# Shaping a minibinder for a Comamonas DUF4224 protein

The target is a DUF4224 domain-containing protein from Comamonas, possibly just one domain of it. Its site combines helical surfaces with neighbouring loops, mixing nonpolar and charged side chains.

Target sequence: MTGFLTKEERRELTGYRNQSPQIAWLKSKGLPFQIDEDRLIVMRSHVQQWIEGKPLVKSKGVNFSAVK

Starting binder, 93 residues: DDPDPPASSFMNADDERQAEAIRILLLFARILLQDIEDKGAPDDLINRARDILRAIRRLKKAAEKGGDSPSIRRSIRRIRRALIDLIRAKRAQ

Predicted structure:
């Protein structure tokens, strides 16, 4: 799956309408995100990997860990 | 139309996690179904995605009615597994 979540999809995912609590929610779940010129960017592929229980890649080297 | 109960009695930690999980499963199932339909997947995959969506909607209703928490948690796990199997089947196409 390609692309970024839409604004409505980010609201549906996080349960929040405003960006600041959405970011807090993403941090609390360990989901990767980026801020590009004040826009919140969340990749659909990362949401899929998170649902599958796969470890998410960090910008620092990869540590193998299991996520149930 | 009932008054709002105290936060601890209305939504405990397990209920909040279950409601969150159901919201996430619903979103992902919709995204997956849209992708499958857009790419012209076989009817089998489309019907499986639609069945999963129907199951999530039933689960959402059960959770809103204060359904049995272990039963809801088991259903969340089953639906998550069905979504994973569907993703694998889609990749095998």
């Amino acid at each position: 799956m390609t692309g970024f979540l839409t604004k409505e999809e980010r609201r549906e995912l996080t349960g929040y309408r405003n960006q600041s609590p959405q970011i807090a929610w993403l941090k609390s779940k360990g989901l990767p995100f980026q801020i590009d010129e004040d826009r919140l960017i969340v990749m659909r592929s990362h949401v899929q990997q998170w649902i599958e229980g796969k470890p998410l890649v960090k910008s620092k080297g990869v540590n193998f860990s299991a996520v149930k | 139309d009932d008054p709002d109960p105290p936060a601890s009695s209305f939504m405990n930690a397990d209920d909040e996690r279950q409601a969150e999980a159901i919201r996430i499963l619903l979103l992902f199932a919709r995204i997956l179904l849209q992708d499958i339909e857009d790419k012209g997947a076989p009817d089998d995959l489309i019907n499986r995605a639609r069945d999963i969506l129907r199951a999530i909607r039933r689960l959402k209703k059960a959770a809103e009615k204060g359904g049995d928490s272990p039963s809801i948690r088991r259903s969340i796990r089953r639906i998550r597994r069905a979504l994973i199997d569907l993703i694998r089947a889609k990749r095998a196409q």

All structures and outcomes here come from computational prediction, and real binding may differ. Each step changes the binder and is compared with the running best, initially the starting design, which has no reliable placement on the target.

## The binder's first and third helices

Q: If we make L27Q+I31T, do we lose affinity?

A: Yes, predicted affinity falls. Both changes make nonpolar positions in the binder's first helix polar. Neither design docks convincingly, so contacts cannot explain the loss. We keep the starting design.

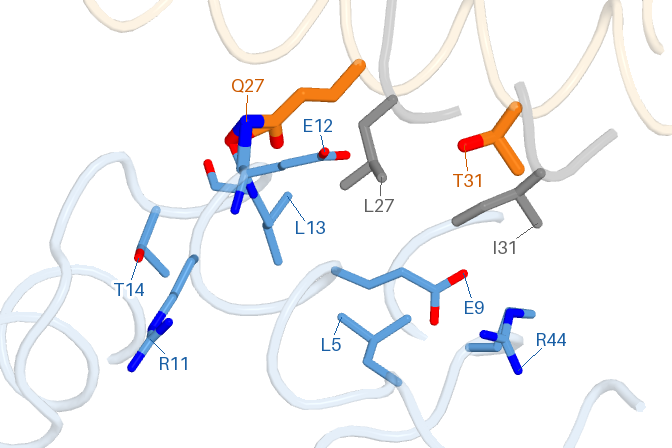
L27Q+I31T near target Glu9, Glu12 and Leu13, with old side chains gray, new ones orange and target residues blue. Throughout, dashed lines are the polar contacts of just the one model drawn; only those that persist from model to model count as bonds in the text.

Q: Could you tell me whether R80H+I87F loses or gains affinity?

A: It gains a great deal of predicted affinity and becomes the running best. A definite binding arrangement appears. In the binder's third helix, His80 hydrogen-bonds to the backbone of target Ile51, while Phe87 lies against target Gln48 and Glu52. A polar anchor and a broad ring plausibly cooperate, but their contributions cannot be separated.

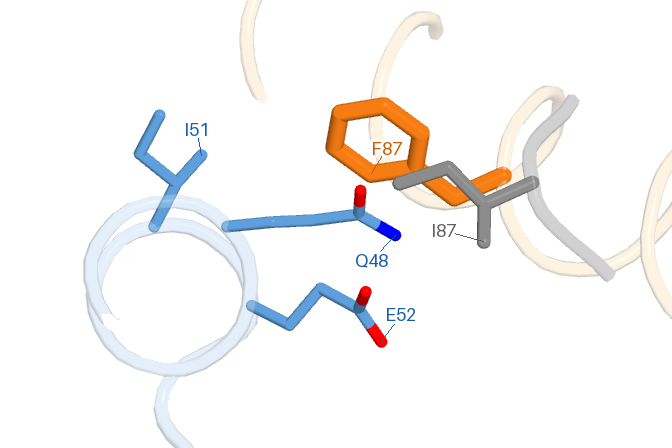
I87F beside target Gln48, Ile51 and Glu52.

Q: After L27M+I84V, does the binder attach better than before?

A: No, it is predicted to attach far less well, so we discard both changes. Binder Leu27 touches target Glu9, Glu12 and Leu13, whereas methionine misses Glu9. Binder Ile84 rests on target Glu52, while valine only grazes Ile51 and Glu52. The binder shifts, and its Glu20, Phe28 and Ile31 lose contact with target Trp25, Val47 and Glu9, respectively. Branched leucine may seat the first helix better than flexible methionine.

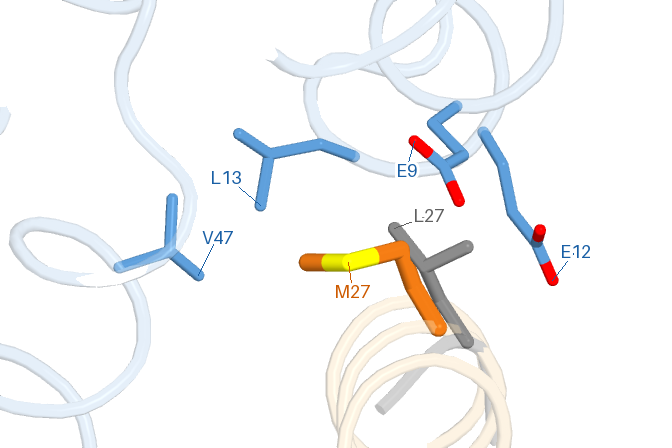
L27M among target Glu9, Glu12 and Leu13.

Q: Would F28V+I84V+F87H help or hurt the interaction?

A: Neither, really, in the prediction, and the running best stays. Binder Phe28 spans target Val47, Gln48 and Ile51; valine reaches only Ile51. Val84 keeps the Glu52 contact, and His87 retains Gln48 while hydrogen-bonding to Glu52. As the binder moves, its Ile24 leaves target Leu13 and Ile51 and joins binder Leu25 against target Leu56. Gains may offset losses.

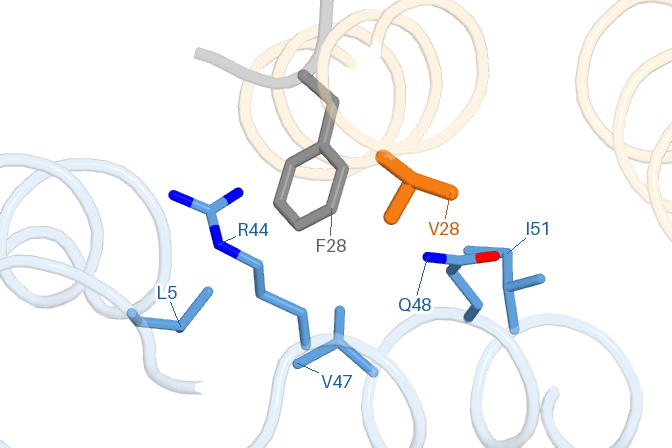
F28V facing target Val47, Gln48 and Ile51.

## Around the target's Ile51 and Leu56

Q: Good or bad for binding: D14E+A29S?

A: Good, according to the model, and both changes carry forward. Neither first-helix position touches the target steadily, before or after. Instead the binder shifts, bringing its Ala21, Ile24 and Leu25 against target Leu56, while Ile24 leaves target Leu13 and Ile31 leaves target Arg44. Covering Leu56 may help, though the contacts do not reveal why these changes move the binder.

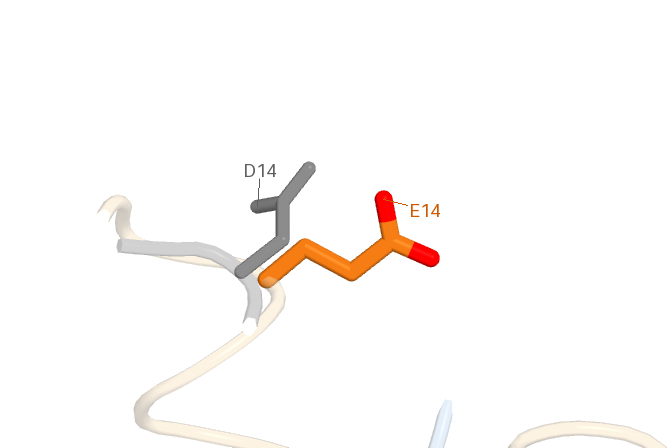
D14E, with the old binder laid onto the new pose and no target residue close enough to draw.

Q: What happens to affinity when H80F+F87Y is introduced?

A: Predicted affinity falls sharply, and we drop the pair. Binder His80 hydrogen-bonds to the target's Ile51 backbone and touches Pro55 and Leu56, while Phe87 covers Gln48 and Glu52. The variant has no dependable placement. Phenylalanine cannot supply histidine's hydrogen bond, a plausible cause, although tyrosine's added hydroxyl could also matter.

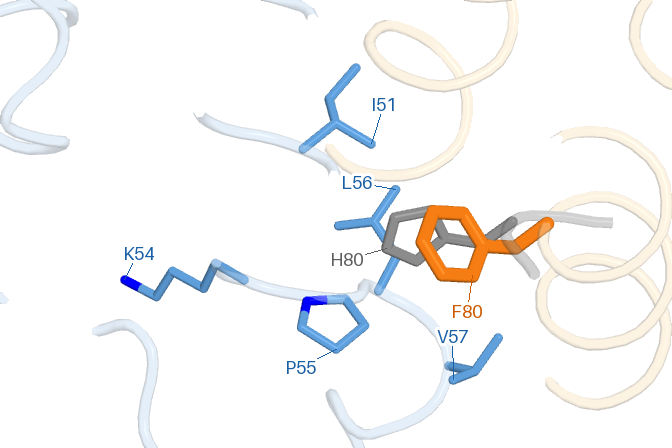
H80F beside target Ile51, Pro55 and Leu56.

## The polar flank

Q: If we make R30A+I31L, do we lose affinity?

A: Yes, predicted affinity drops steeply, and the running best stands. Binder Arg30 forms a salt bridge with target Glu12, and Ile31 touches target Met1 and Glu9. Afterwards the model cannot settle on a complex. Alanine removes the positive charge, whereas leucine only rearranges a nonpolar side chain, so the lost bridge is the likelier cause.

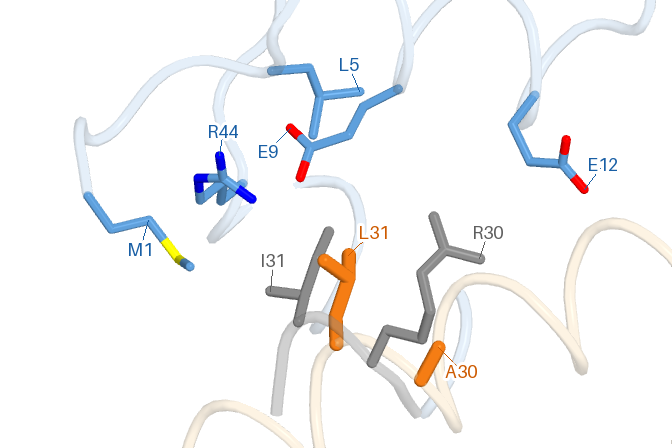
R30A+I31L near target Met1, Glu9 and Glu12.

Q: Would you tell me whether E20N+R23I loses or gains affinity?

A: It loses heavily in the prediction and is set aside. Binder Glu20 touches and hydrogen-bonds to target Trp25 and forms a salt bridge with Lys29. Binder Arg23 hydrogen-bonds to the backbone of target Glu12, Leu13 and Thr14, an arrangement suited to capping a helix end. Asparagine lacks the charge and isoleucine the side-chain donors, which may explain why the variant no longer docks reliably.

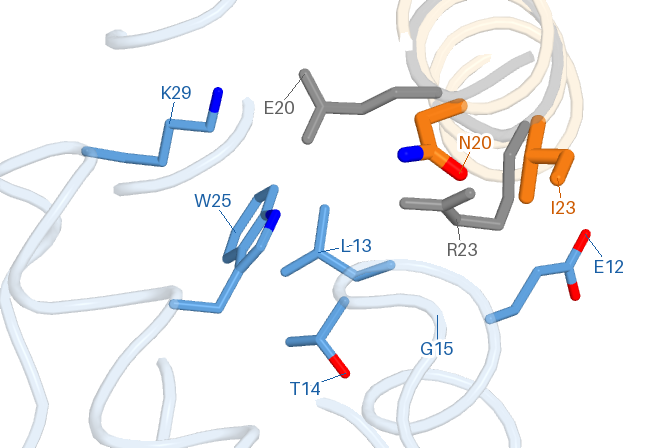
E20N+R23I laid onto the earlier design's pose, near target Glu12, Leu13, Thr14, Trp25 and Lys29.

## The target's Met1 and Val57 ends

Q: After I31V+R77E, does the binder attach better?

A: No, it is expected to attach less well, so neither change is kept. Shortening binder Ile31 preserves contact with target Met1 but loses Glu9. Glu77 touches target Val57, as Arg77 does, and adds a hydrogen bond to Ser59. Valine's shorter reach or a negative charge near the target's lysine-rich loop could be responsible.

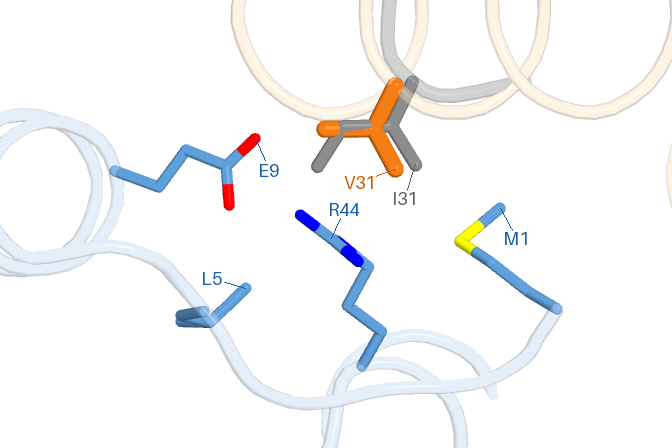
I31V near target Met1, Leu5 and Glu9.

Q: Would R73K+I76F help or hurt the interaction?

A: Hurt, badly, in the model, and we leave both behind. Binder Arg73 and Ile76, in the third helix, both lean on target Val57. With lysine and phenylalanine, no trustworthy arrangement remains. Lysine preserves the charge, so crowding by the ring is a reasonable but untested explanation.

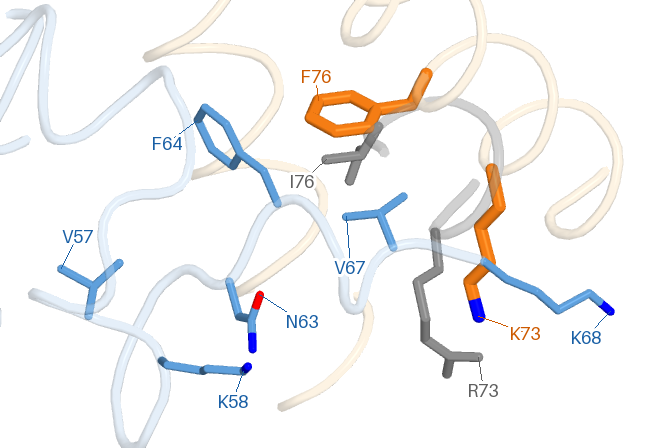
R73K+I76F near target Val57, Lys58 and Phe64.

Q: Good or bad for binding: I31L+L32F+I84V?

A: Good, as predicted, and this becomes the running best. Binder Leu31 keeps target Glu9 but releases Met1. Phe32 touches Met1, as Leu32 does, and binder Asp35 now joins it. Val84 contacts target Ile51 as well as Glu52. The nonpolar surfaces may fit better together, though no single change earns the credit. Leu31 and Val84 both appear in earlier losses, so their companions evidently matter.

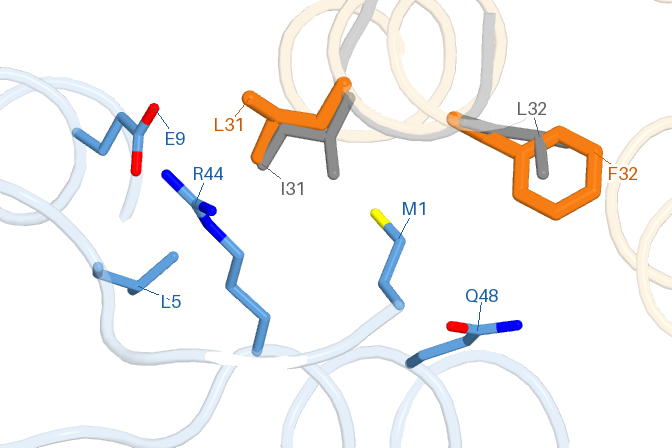
I31L+L32F near target Met1, Glu9 and Gln48.

## The nonpolar centre and its rim

Q: What happens to affinity when D2N+L27H is introduced?

A: Computed affinity falls a long way, so we keep the running best. Binder position 2, in a loop, makes no lasting target contact either way. His27 touches the same target residues as Leu27: Glu9, Glu12 and Leu13. However, binder Arg23 no longer lies against target Glu12, and Val84 loses Ile51. A polar ring may fit here less well than leucine, despite having the same neighbours.

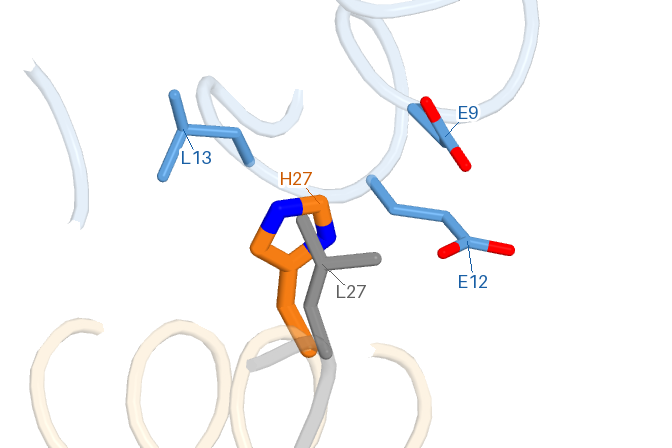
L27H among target Glu9, Glu12 and Leu13.

Q: If we make I24F+L31I+R77E, do we lose affinity?

A: Yes, the predicted loss is large, and the changes are dropped. Binder Ile24 nestles among target Trp25, Trp50, Ile51 and Leu56; Leu31 touches Glu9, and Arg77 touches Val57 and Ser59. The variant cannot be placed with confidence. Earlier designs dock with Ile31 or Glu77, so suspicion falls on phenylalanine overfilling the pocket.

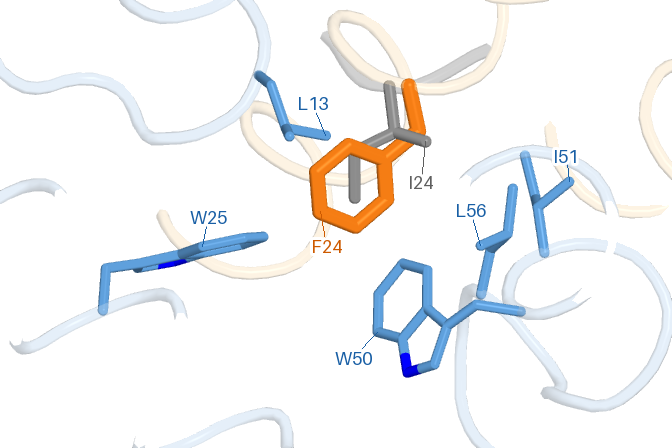
I24F among target Trp25, Trp50, Ile51 and Leu56.

Q: Could you say whether D1L+R17I+F28W loses or gains affinity?

A: Neither gain nor loss is predicted, and the running best stays. Binder position 1 has no steady target contact either way. Ile17 removes Arg17's likely repulsion with target Lys29 but loses Val57. Trp28 keeps Phe28's contacts with target Met1, Val47, Gln48 and Ile51, adds Leu5 and Arg44, and hydrogen-bonds to Gln48. Meanwhile binder Leu27 loses target Glu9. There seems to be room for a larger ring, but extra contacts need not bring a net benefit.

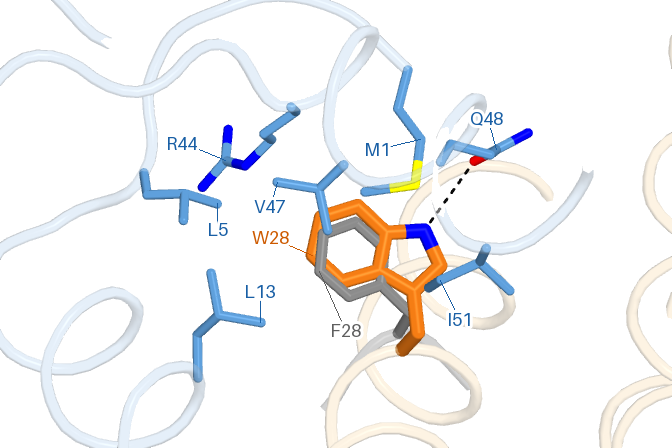
F28W near target Leu5, Arg44, Val47, Gln48 and Ile51.

Q: After Q18N+R77Q, does the binder attach better?

A: No, it is predicted to attach about as before, so neither change is adopted. Binder position 18 only brushes target Val57 in both designs. Gln77 keeps Arg77's Val57 contact and trades Ser59 for a hydrogen bond to the Lys58 backbone. A positive charge therefore seems unnecessary at 77.

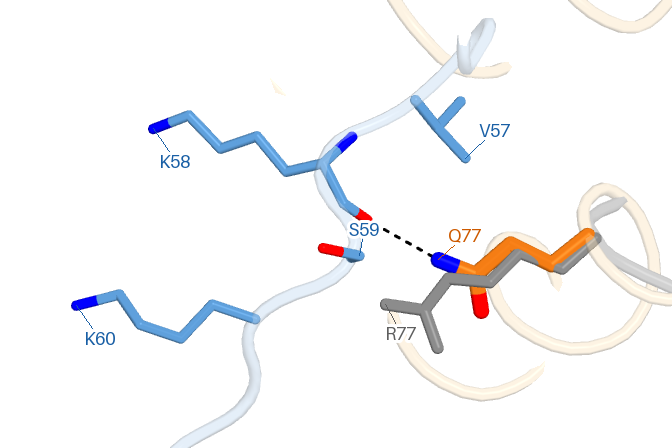
R77Q beside target Val57, Lys58 and Ser59.

Q: Would A21I+F87L+R91E help or hurt the interaction?

A: Hurt, severely, by the prediction, and we discard the set. Binder Ala21 sits against target Leu56, Phe87 covers Gln48, Ile51 and Glu52, and Arg91 forms a salt bridge with Glu52. The variant finds no convincing position. Crowding at 21, losing the ring at 87 and placing a negative charge opposite Glu52 could each contribute.

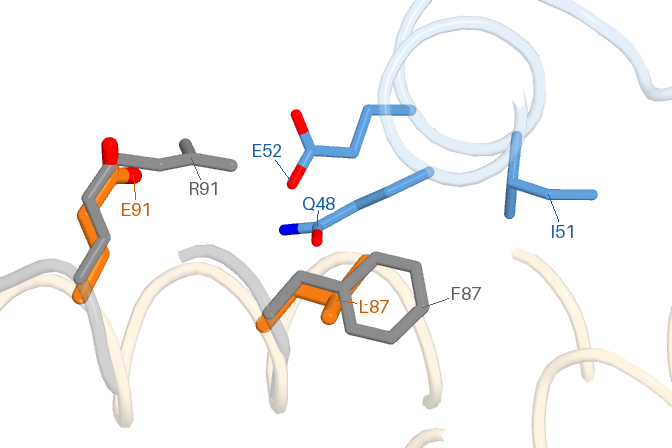
F87L+R91E near target Gln48, Ile51 and Glu52.

Q: Good or bad for binding: D1N+F28E+F87Y?

A: Bad, in the model, and the running best remains. Binder position 1 still makes no steady contact, and Tyr87 preserves Phe87's partners. Glu28 keeps target Val47 and Ile51 but loses Met1 and Gln48. Since valine and tryptophan at 28 appear in neutral variants, putting a charge against this nonpolar patch seems a likelier problem than size.

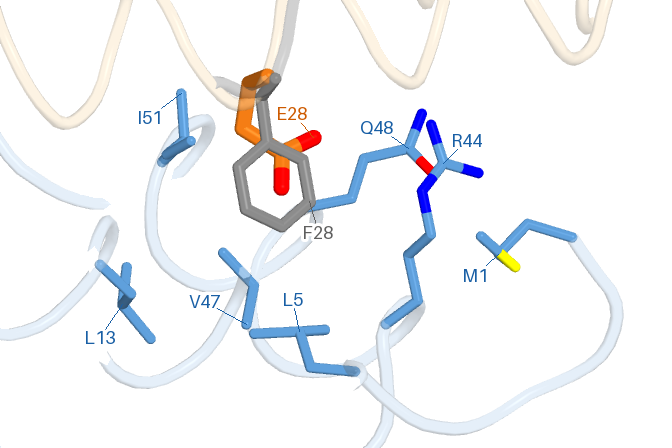
F28E facing target Val47, Gln48 and Ile51.

## What this target wants

The best design overall carries D14E+A29S+I31L+L32F+R80H+I84V+I87F. It is predicted to bind far better than the start, with a confidently modelled interface.

Final binder: DDPDPPASSFMNAEDERQAEAIRILLLFSRLFLQDIEDKGAPDDLINRARDILRAIRRLKKAAEKGGDSPSIRRSIRRIHRALVDLFRAKRAQ

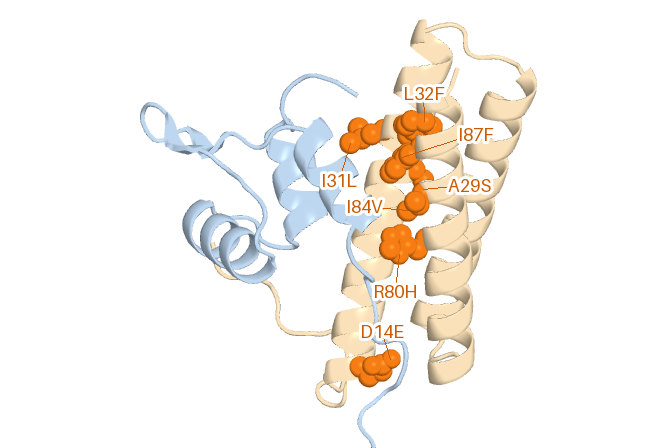
The whole final complex, with the target pale blue, the binder pale orange and side chains that differ from the start as orange spheres.

The predictions favor a nonpolar face on the binder's first helix: Ile24 in the pocket by target Trp25 and Trp50, Leu27 against Leu13, and an uncharged, hydrophobic residue at 28 over Val47 and Ile51. Binder Ala21 and Leu25 cover target Leu56, while Leu31 and Phe32 meet Glu9 and Met1. On the third helix, they favor Ile76 against target Val57, His80 bonding to the Ile51 backbone, and Val84 with a ring at 87 near Glu52.

Around this centre, they favor matched polar partners: binder Glu20 for target Trp25 and Lys29, Arg23 for the backbone from Glu12 to Thr14, Arg30 for Glu12, and Arg91 for Glu52.

They disfavor removing those partners, replacing Leu27, adding bulk at 21, 24 or 76, and placing glutamate at 28 or 77. Because every step combines changes, these preferences for individual positions remain inferences.